# Shaping a minibinder for a Leptonema illini protein

How can a small protein grip a surface that is both oily and positively charged? This site, on a plasmid stabilization system protein from Leptonema illini, mixes hydrophobic side chains with arginines and lysine across helices and a strand. A binder has to cover the oily parts while accommodating the charges.

Target sequence: MRKVTVDPAAIQDIAEASRFYNRERQGLGKIFREFVQTALRQVAKQPDLYAYIAKPYRGYFMDRYPFTVYYRETEDGIHILAVLHQRRHPDYWKERLKDNAE

Starting 75-residue minibinder: SEAAIEAVLATLTPSQRDAVDLFPLEGAEIEESEEDGDRIVVIRYFLDPDDPGDTGVARIRFSPDGKTATLEIIQ

Predicted starting complex, target first:
Amino acid sequence: MRKVTVDPAAIQDIAEASRFYNRERQGLGKIFREFVQTALRQVAKQPDLYAYIAKPYRGYFMDRYPFTVYYRETEDGIHILAVLHQRRHPDYWKERLKDNAE
Amino acid sequence: SEAAIEAVLATLTPSQRDAVDLFPLEGAEIEESEEDGDRIVVIRYFLDPDDPGDTGVARIRFSPDGKTATLEIIQ
């Protein structure tokens, strides 16, 4: 079974987006999180299906929400680095690469 | 909802709660344990509310200082 690990910063990304959608309409944040869970399952099922944004990182463009899931393959699964709004400047997620460059 | 879930939720910091909230807790089962000084929370949840046989497992490891959480999701 493929392991999905989620970077602490990506957890915060999802929580912040969820709080934004709840302020737009009560209950909408939960629906957003359900779409995120679907996206994570999709990426885990077919981790090599989606295009590289910057090797070794790929991007999954979420359905219904303008967010991209940034991830890479690992030895035992995938690692989710970020879940960010598509209008966010691309340099923002790249700053996280500095914290994870090994 | 089960009193055990509420008891665990009441002990979480806001950032720890953010990690747990990624998962649907309605009808879920939650277990607590400790490993190497880290608090471990395991959630058994429904992947699809319309299919009660479609379940998932999340194992969340909280750092001893409570500042970070690491998630492992098993389908």

Every structure and binding effect here comes from a prediction model, not a laboratory test. Each round mutates the baseline, the best binder so far.

## Round 1

Problem: Is the Asp18Glu, Glu72Lys, Gln75Arg variant predicted to retain less affinity than the baseline?

Solution: Yes, far less, and it cannot be placed reliably. In the baseline, helical Asp18 forms a salt bridge with target Arg19, strand residue Glu72 forms another with target Lys3, and terminal Gln75 rests against target Arg41. The new lysine and arginine would face like charges, so repulsion is a plausible cause. The starting design stays.

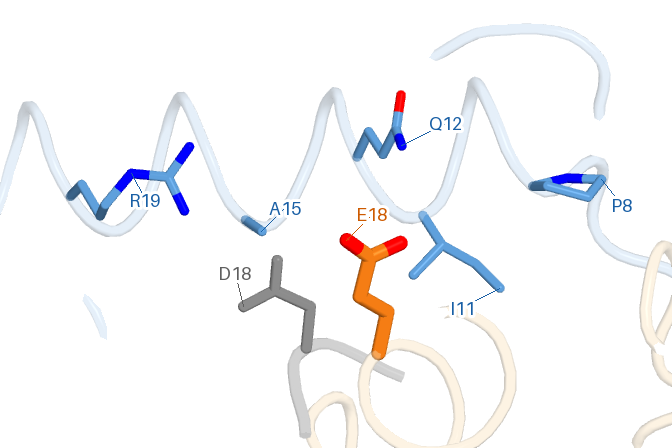
Asp18Glu near target Ile11, Ala15 and Arg19, with the old side chain gray, the new one orange and target residues blue. In every panel, a dashed line is a polar contact in that particular model; the discussion ignores those that don't recur across predictions.

## Round 2

Problem: Will the target be bound less tightly in the model after Leu22Asn and Glu72Lys?

Solution: Yes, much less tightly, again with no dependable placement. Leu22, in the binder's second helix, covers target Ile11 and Ile14, an oily patch ill suited to polar asparagine. The charge reversal at 72 is also present, so either could be responsible. Neither is kept.

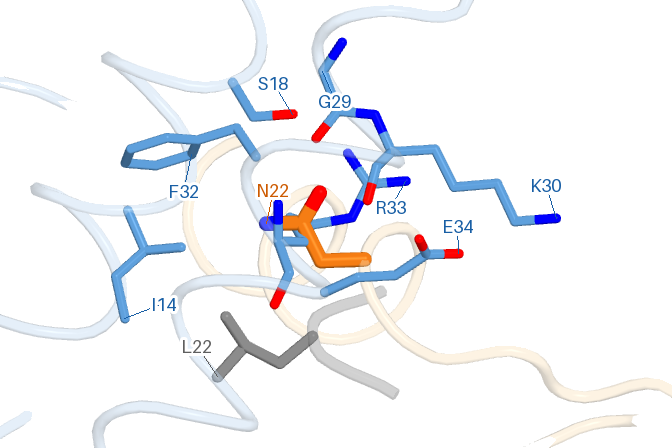
Leu22Asn laid onto the earlier design's pose, near target Ile14, Phe32 and Arg33.

## Round 3

Problem: What would you expect Asp51Asn and Gln75Tyr to do to binding strength, if anything?

Solution: They are predicted to strengthen it, and both join the baseline. Where glutamine touched target Arg41, Tyr75 also covers target Val4 and Ala44 and makes a backbone hydrogen bond with target Arg2. A broad ring plausibly suits this mixed surface. Loop position 51 has no lasting contact either way, but binder Asp54 gains a salt bridge with target Arg41, so the credit cannot be divided.

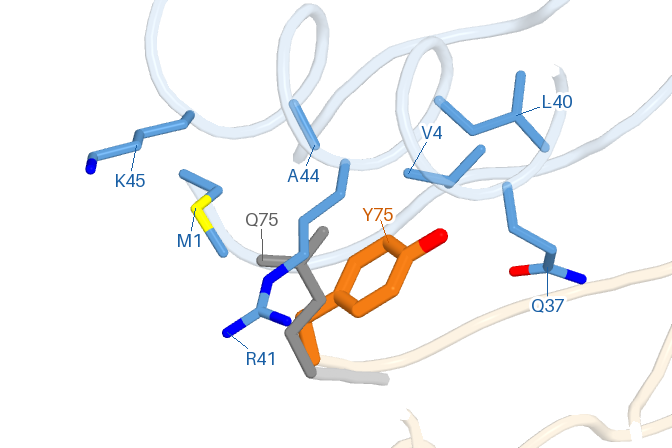
Gln75Tyr beside target Val4, Leu40, Arg41 and Ala44.

## Round 4

Problem: Does the Leu25Gln, Thr70Ser, Ile74Val variant have less computed affinity than the baseline?

Solution: No, it has more, and all three carry forward. Loop position 25 stays clear of the target. In the binder's fourth strand, Ser70 loses threonine's faint contact with target Pro8, while Val74 brushes target Arg2 where isoleucine lay against target Lys3. These contacts do not explain the gain.

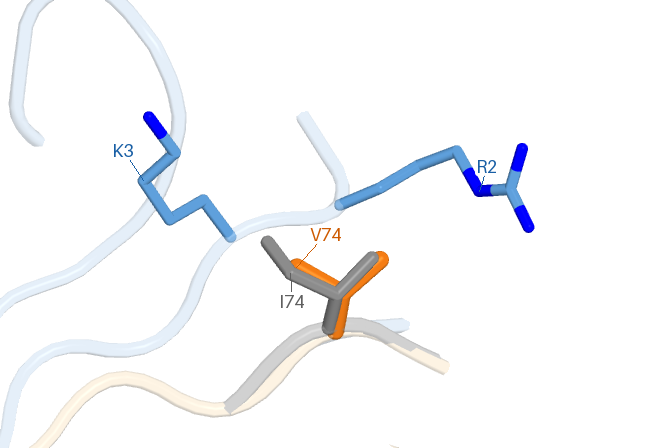
Ile74Val beside target Arg2 and Lys3.

## Round 5

Problem: Will modelled binding be less tight after Gln25Leu and Val74Ile?

Solution: No, about equally tight, so the baseline stays. Ile74 lies against target Met1 and Lys3, Leu25 makes no stable contact, and binder Tyr45 loses a hydrogen bond to target Gln37. Undoing these two mutations costs little, which suggests that Thr70Ser supplied the previous gain.

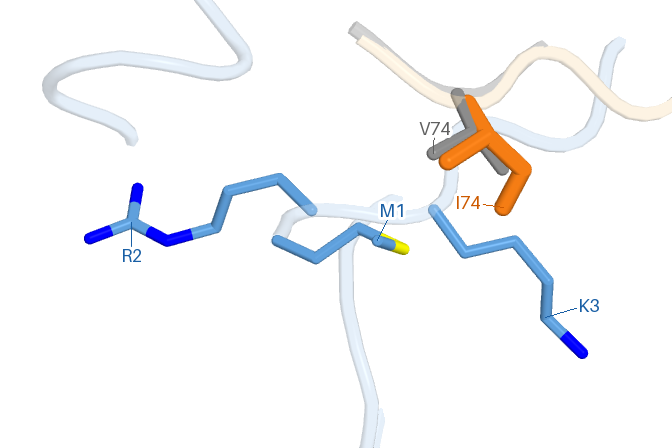
Val74Ile beside target Met1, Arg2 and Lys3.

## Round 6

Problem: How would you expect Ala7Ser, Tyr45Leu and Tyr75Gln to affect binding strength?

Solution: They probably weaken it, by the model's estimate, and are dropped. Leucine at strand position 45 has no hydroxyl to bond with target Gln37, and binder Phe23 loses touch with that residue too. Gln75 only grazes target Arg41, giving up tyrosine's cover of target Val4, Leu40 and Ala44. Position 7, in the first helix, remains off the interface, so the missing tyrosines are likelier causes.

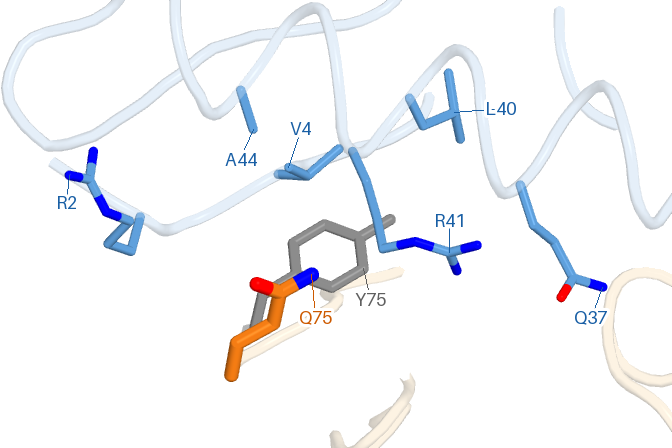
Tyr75Gln near target Val4, Leu40, Arg41 and Ala44.

## Round 7

Problem: Does the Asp18Glu, Leu22Glu, Leu71Phe variant retain less predicted affinity than the baseline?

Solution: Yes, far less; the binder shifts position, and the baseline stays. Glu18 keeps the salt bridge to target Arg19, and Phe71 keeps leucine's strand contacts with target Val6 and Ile11. Glu22 gains a hydrogen bond to the backbone of target Ala15 but sets a charge against target Ile11 and Ile14. Stripping water from that charge may be costly, though the other, larger side chains could also contribute.

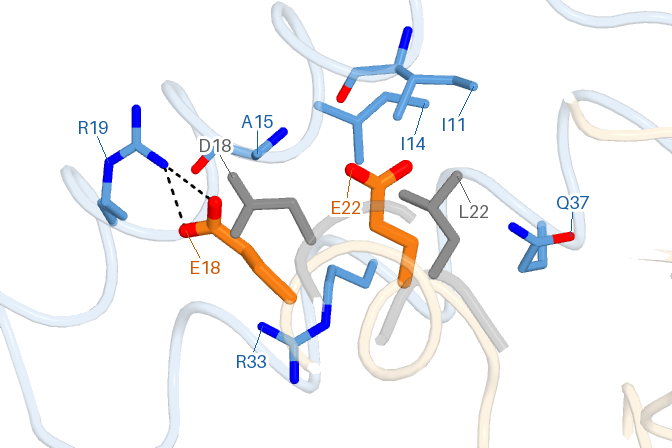
Leu22Glu and Asp18Glu near target Ile11, Ile14, Ala15 and Arg19.

## Round 8

Problem: Will Phe23Tyr and Ala69Met leave the target less tightly bound in the prediction?

Solution: Yes, far less tightly, and both are discarded. Loop residue Phe23 rests on target Gln37, whereas tyrosine scarcely reaches it, and binder Tyr45 loses its hydrogen bond there. Met69, in the fourth strand, adds only a glancing contact with target Pro8. Disturbance around target Gln37 may contribute, but hardly explains so large a drop.

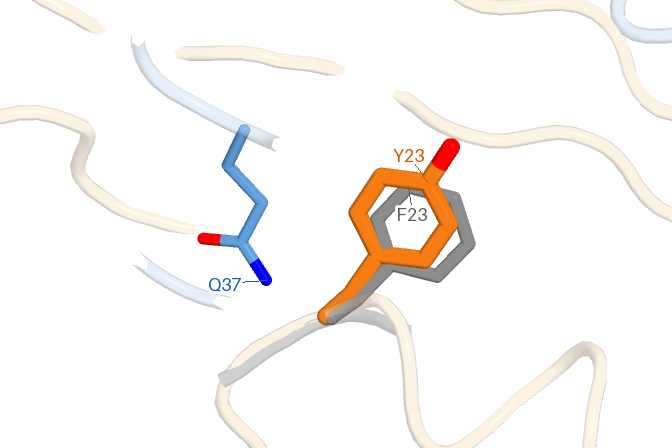
Phe23Tyr beside target Gln37.

## Round 9

Problem: What effect, if any, would you expect from Gln25Leu and Thr68Val?

Solution: Stronger binding is predicted, and both enter the baseline. Leu25 still has no lasting contact. In the loop before the fourth strand, Thr68 lay against target Ile11, while Val68 lightly touches target Pro8 and Ile11. Trading a hydroxyl for a methyl may suit these nonpolar neighbours, but the contacts offer little support, and the mutation is not tested alone.

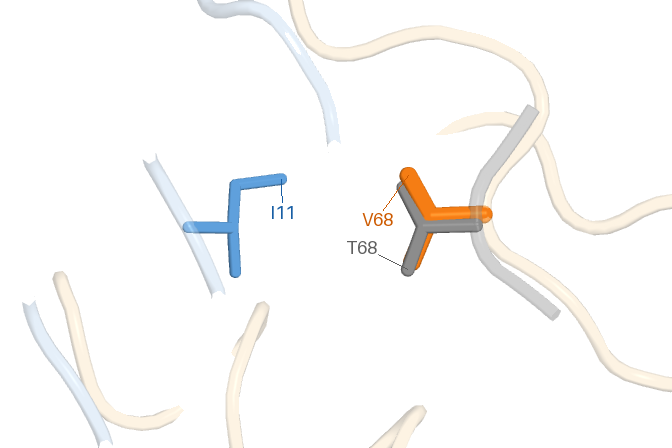
Thr68Val beside target Ile11.

## Round 10

Problem: Is the Phe23Tyr, Leu47Arg, Glu72Ala variant computed to hold less affinity than the baseline?

Solution: Yes, much less, so none is adopted. Loop residue Leu47 lay against target Arg41. Arginine brings a positive charge to that spot, and binder Asp54 loses its salt bridge there, making repulsion a likely factor. Tyr23 still touches target Gln37, and Ala72 target Lys3, though Phe23Tyr has now accompanied two large losses.

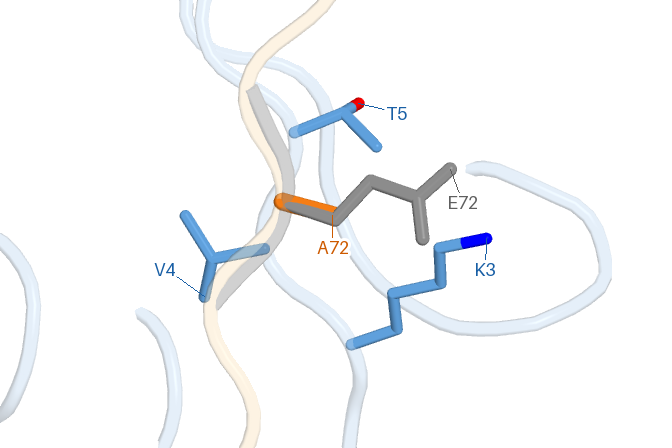
Glu72Ala beside target Lys3, Val4 and Thr5.

## Round 11

Problem: Will the modelled complex be less tight after Pro24Leu and Ile73Phe?

Solution: Yes, far less tight, and the baseline stands. Phe73 preserves the backbone pairing with target Val4 and adds side-chain contact with target Val4 and Leu40. Loop position 24 trades a faint touch on target Gln37 for one on target Lys30. The contacts give no clear cause; the ring may crowd the interface, or the loop may need proline's rigidity.

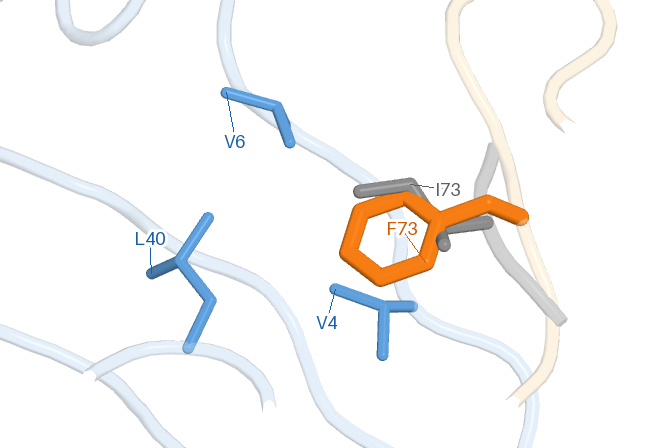
Ile73Phe near target Val4, Val6 and Leu40.

## Round 12

Problem: What would you expect of binding strength after Asp21Ile and Tyr75Arg?

Solution: The prediction is weaker binding, so both are dropped. Helical Ile21 keeps the backbone hydrogen bond to target Arg33 and adds side-chain contact, but removes a negative charge. Arg75 gives up target Leu40 and Ala44 and sits close to positive target Arg41. Both mutations plausibly worsen the charge match.

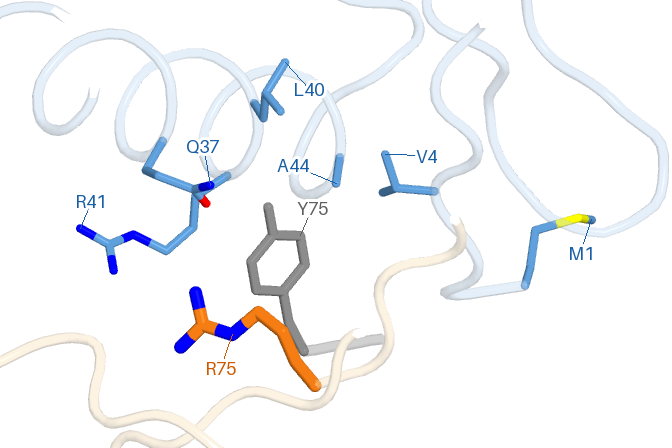
Tyr75Arg near target Leu40, Arg41 and Ala44.

## Round 13

Problem: Does the Leu71Thr, Glu72Ala variant retain less predicted affinity than the baseline?

Solution: No, it retains about the same, and the baseline is unchanged. Thr71 keeps the backbone bond to target Val6 and the contacts with target Val6 and Ile11. Ala72 merely skims target Lys3, Val4 and Thr5. Strand pairing relies on backbone atoms, which may explain why smaller side chains are tolerated here.

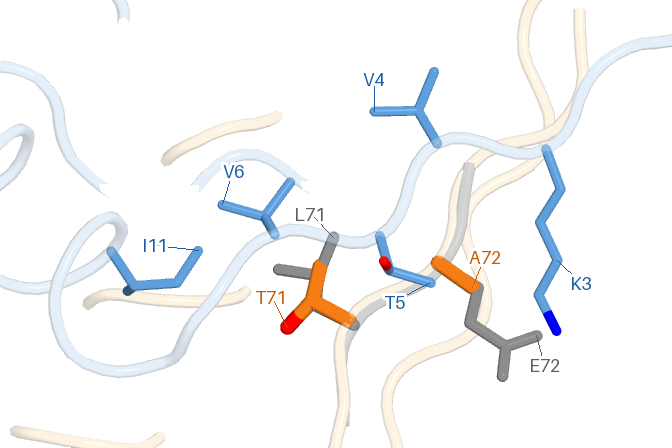
Leu71Thr and Glu72Ala near target Lys3, Thr5, Val6 and Ile11.

## Round 14

Problem: Will the target be held less tightly in the model after Phe23Leu and Tyr75Gln?

Solution: No, about as tightly, and the baseline stays. Leu23 has only slight contact with target Gln37, while Gln75 keeps target Arg41 but loses target Leu40 and Ala44. Unless the mutations offset each other, neither ring is essential. That makes Tyr45Leu a stronger suspect in round 6.

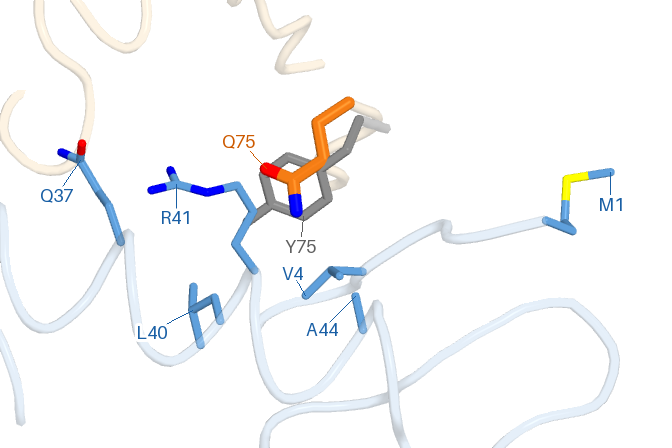
Tyr75Gln near target Leu40, Arg41 and Ala44.

## Round 15

Problem: What do you expect Asp18Asn and Phe23Asp to do to binding strength?

Solution: They are predicted to weaken it greatly, leaving no trustworthy placement, and are discarded. Neutral asparagine cannot reproduce the salt bridge to target Arg19, while aspartate replaces the nonpolar ring on target Gln37 with a small charged group. Either could account for the loss.

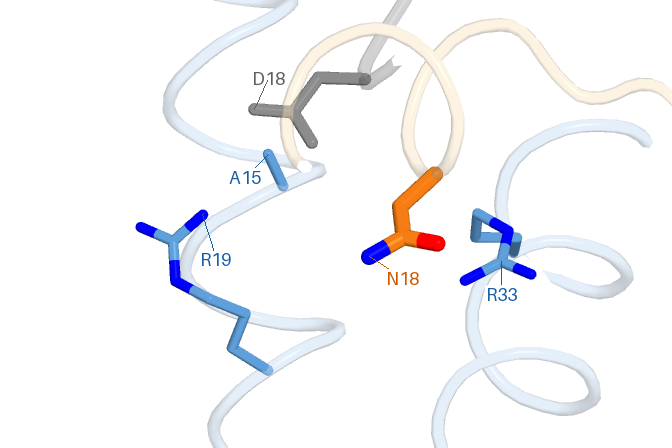
Asp18Asn near target Ala15, Arg19 and Arg33.

## Round 16

Problem: Does the Asp18Arg, Ala19Leu, Leu71Tyr variant keep less modelled affinity than the baseline?

Solution: Yes, far less, so none carries forward. Binder Arg18 loses contact with target Ala15 and Arg19, as expected if like charges repel. Helical Leu19 and strand residue Tyr71 both still touch target Ile11, and Tyr71 stays paired with target Val6. Their added bulk may crowd that patch.

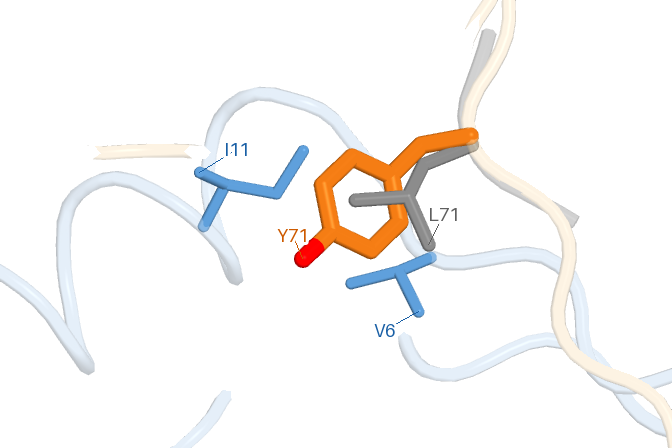
Leu71Tyr beside target Val6 and Ile11.

## Round 17

Problem: Will predicted binding be less tight after Tyr45Leu, Val68Pro and Tyr75Gln?

Solution: Yes, far less tight, and the baseline stays. Leu45 again lacks the hydrogen bond to target Gln37, and Gln75 leaves target Leu40, Arg41 and Ala44 to graze target Arg2. Pro68 rests on target Ile11, but binder Ala19 loses that contact. Proline's constrained backbone may compound the loss of the tyrosines.

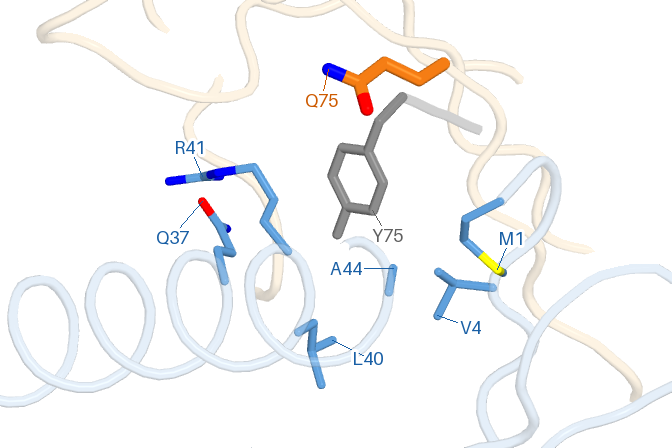
Tyr75Gln near target Leu40, Arg41 and Ala44.

## What this target wants

The best design comes from round 9 and is predicted to bind far better than the start, with a confidently modelled interface. It carries Asp51Asn, Thr68Val, Thr70Ser, Ile74Val and Gln75Tyr.

Final sequence: SEAAIEAVLATLTPSQRDAVDLFPLEGAEIEESEEDGDRIVVIRYFLDPDNPGDTGVARIRFSPDGKVASLEIVY

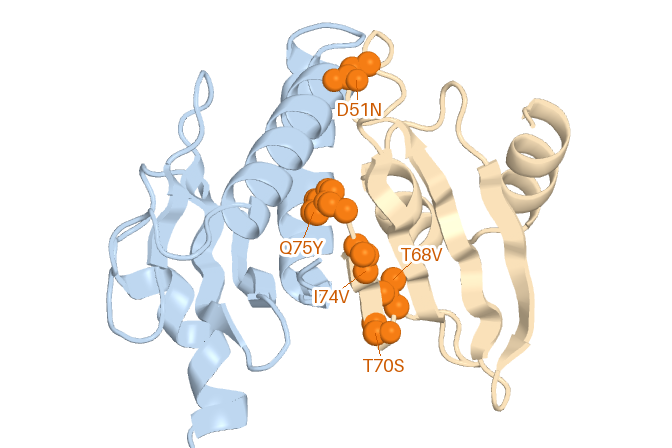
The final complex, with the target pale blue, the binder pale orange and side chains that differ from the start as orange spheres.

The predictions favor a binder strand whose backbone pairs with target Val6 and Val4 through positions 71 and 73. Leucine or threonine suits 71, and isoleucine suits 73. Binder Ala19 and Leu22 supply compact nonpolar cover for target Ile11 and Ile14, while Phe23 and the Tyr45 hydroxyl engage target Gln37.

They also favor aspartates at binder positions 18 and 54, opposite target Arg19 and Arg41, with neutral Leu47 beside the latter. Tyr75 covers target Leu40, Arg41 and Ala44, although glutamine can serve in one context. Ser70 and Val68 accompany gains that their contacts leave largely unexplained.

Because mutations come in groups, the warnings are inferences. The predictions argue against positive charge at binder positions 18, 47, 72 and 75, polar side chains at 22, tyrosine or aspartate at 23, leucine at 45, and aromatic bulk at 71 or 73.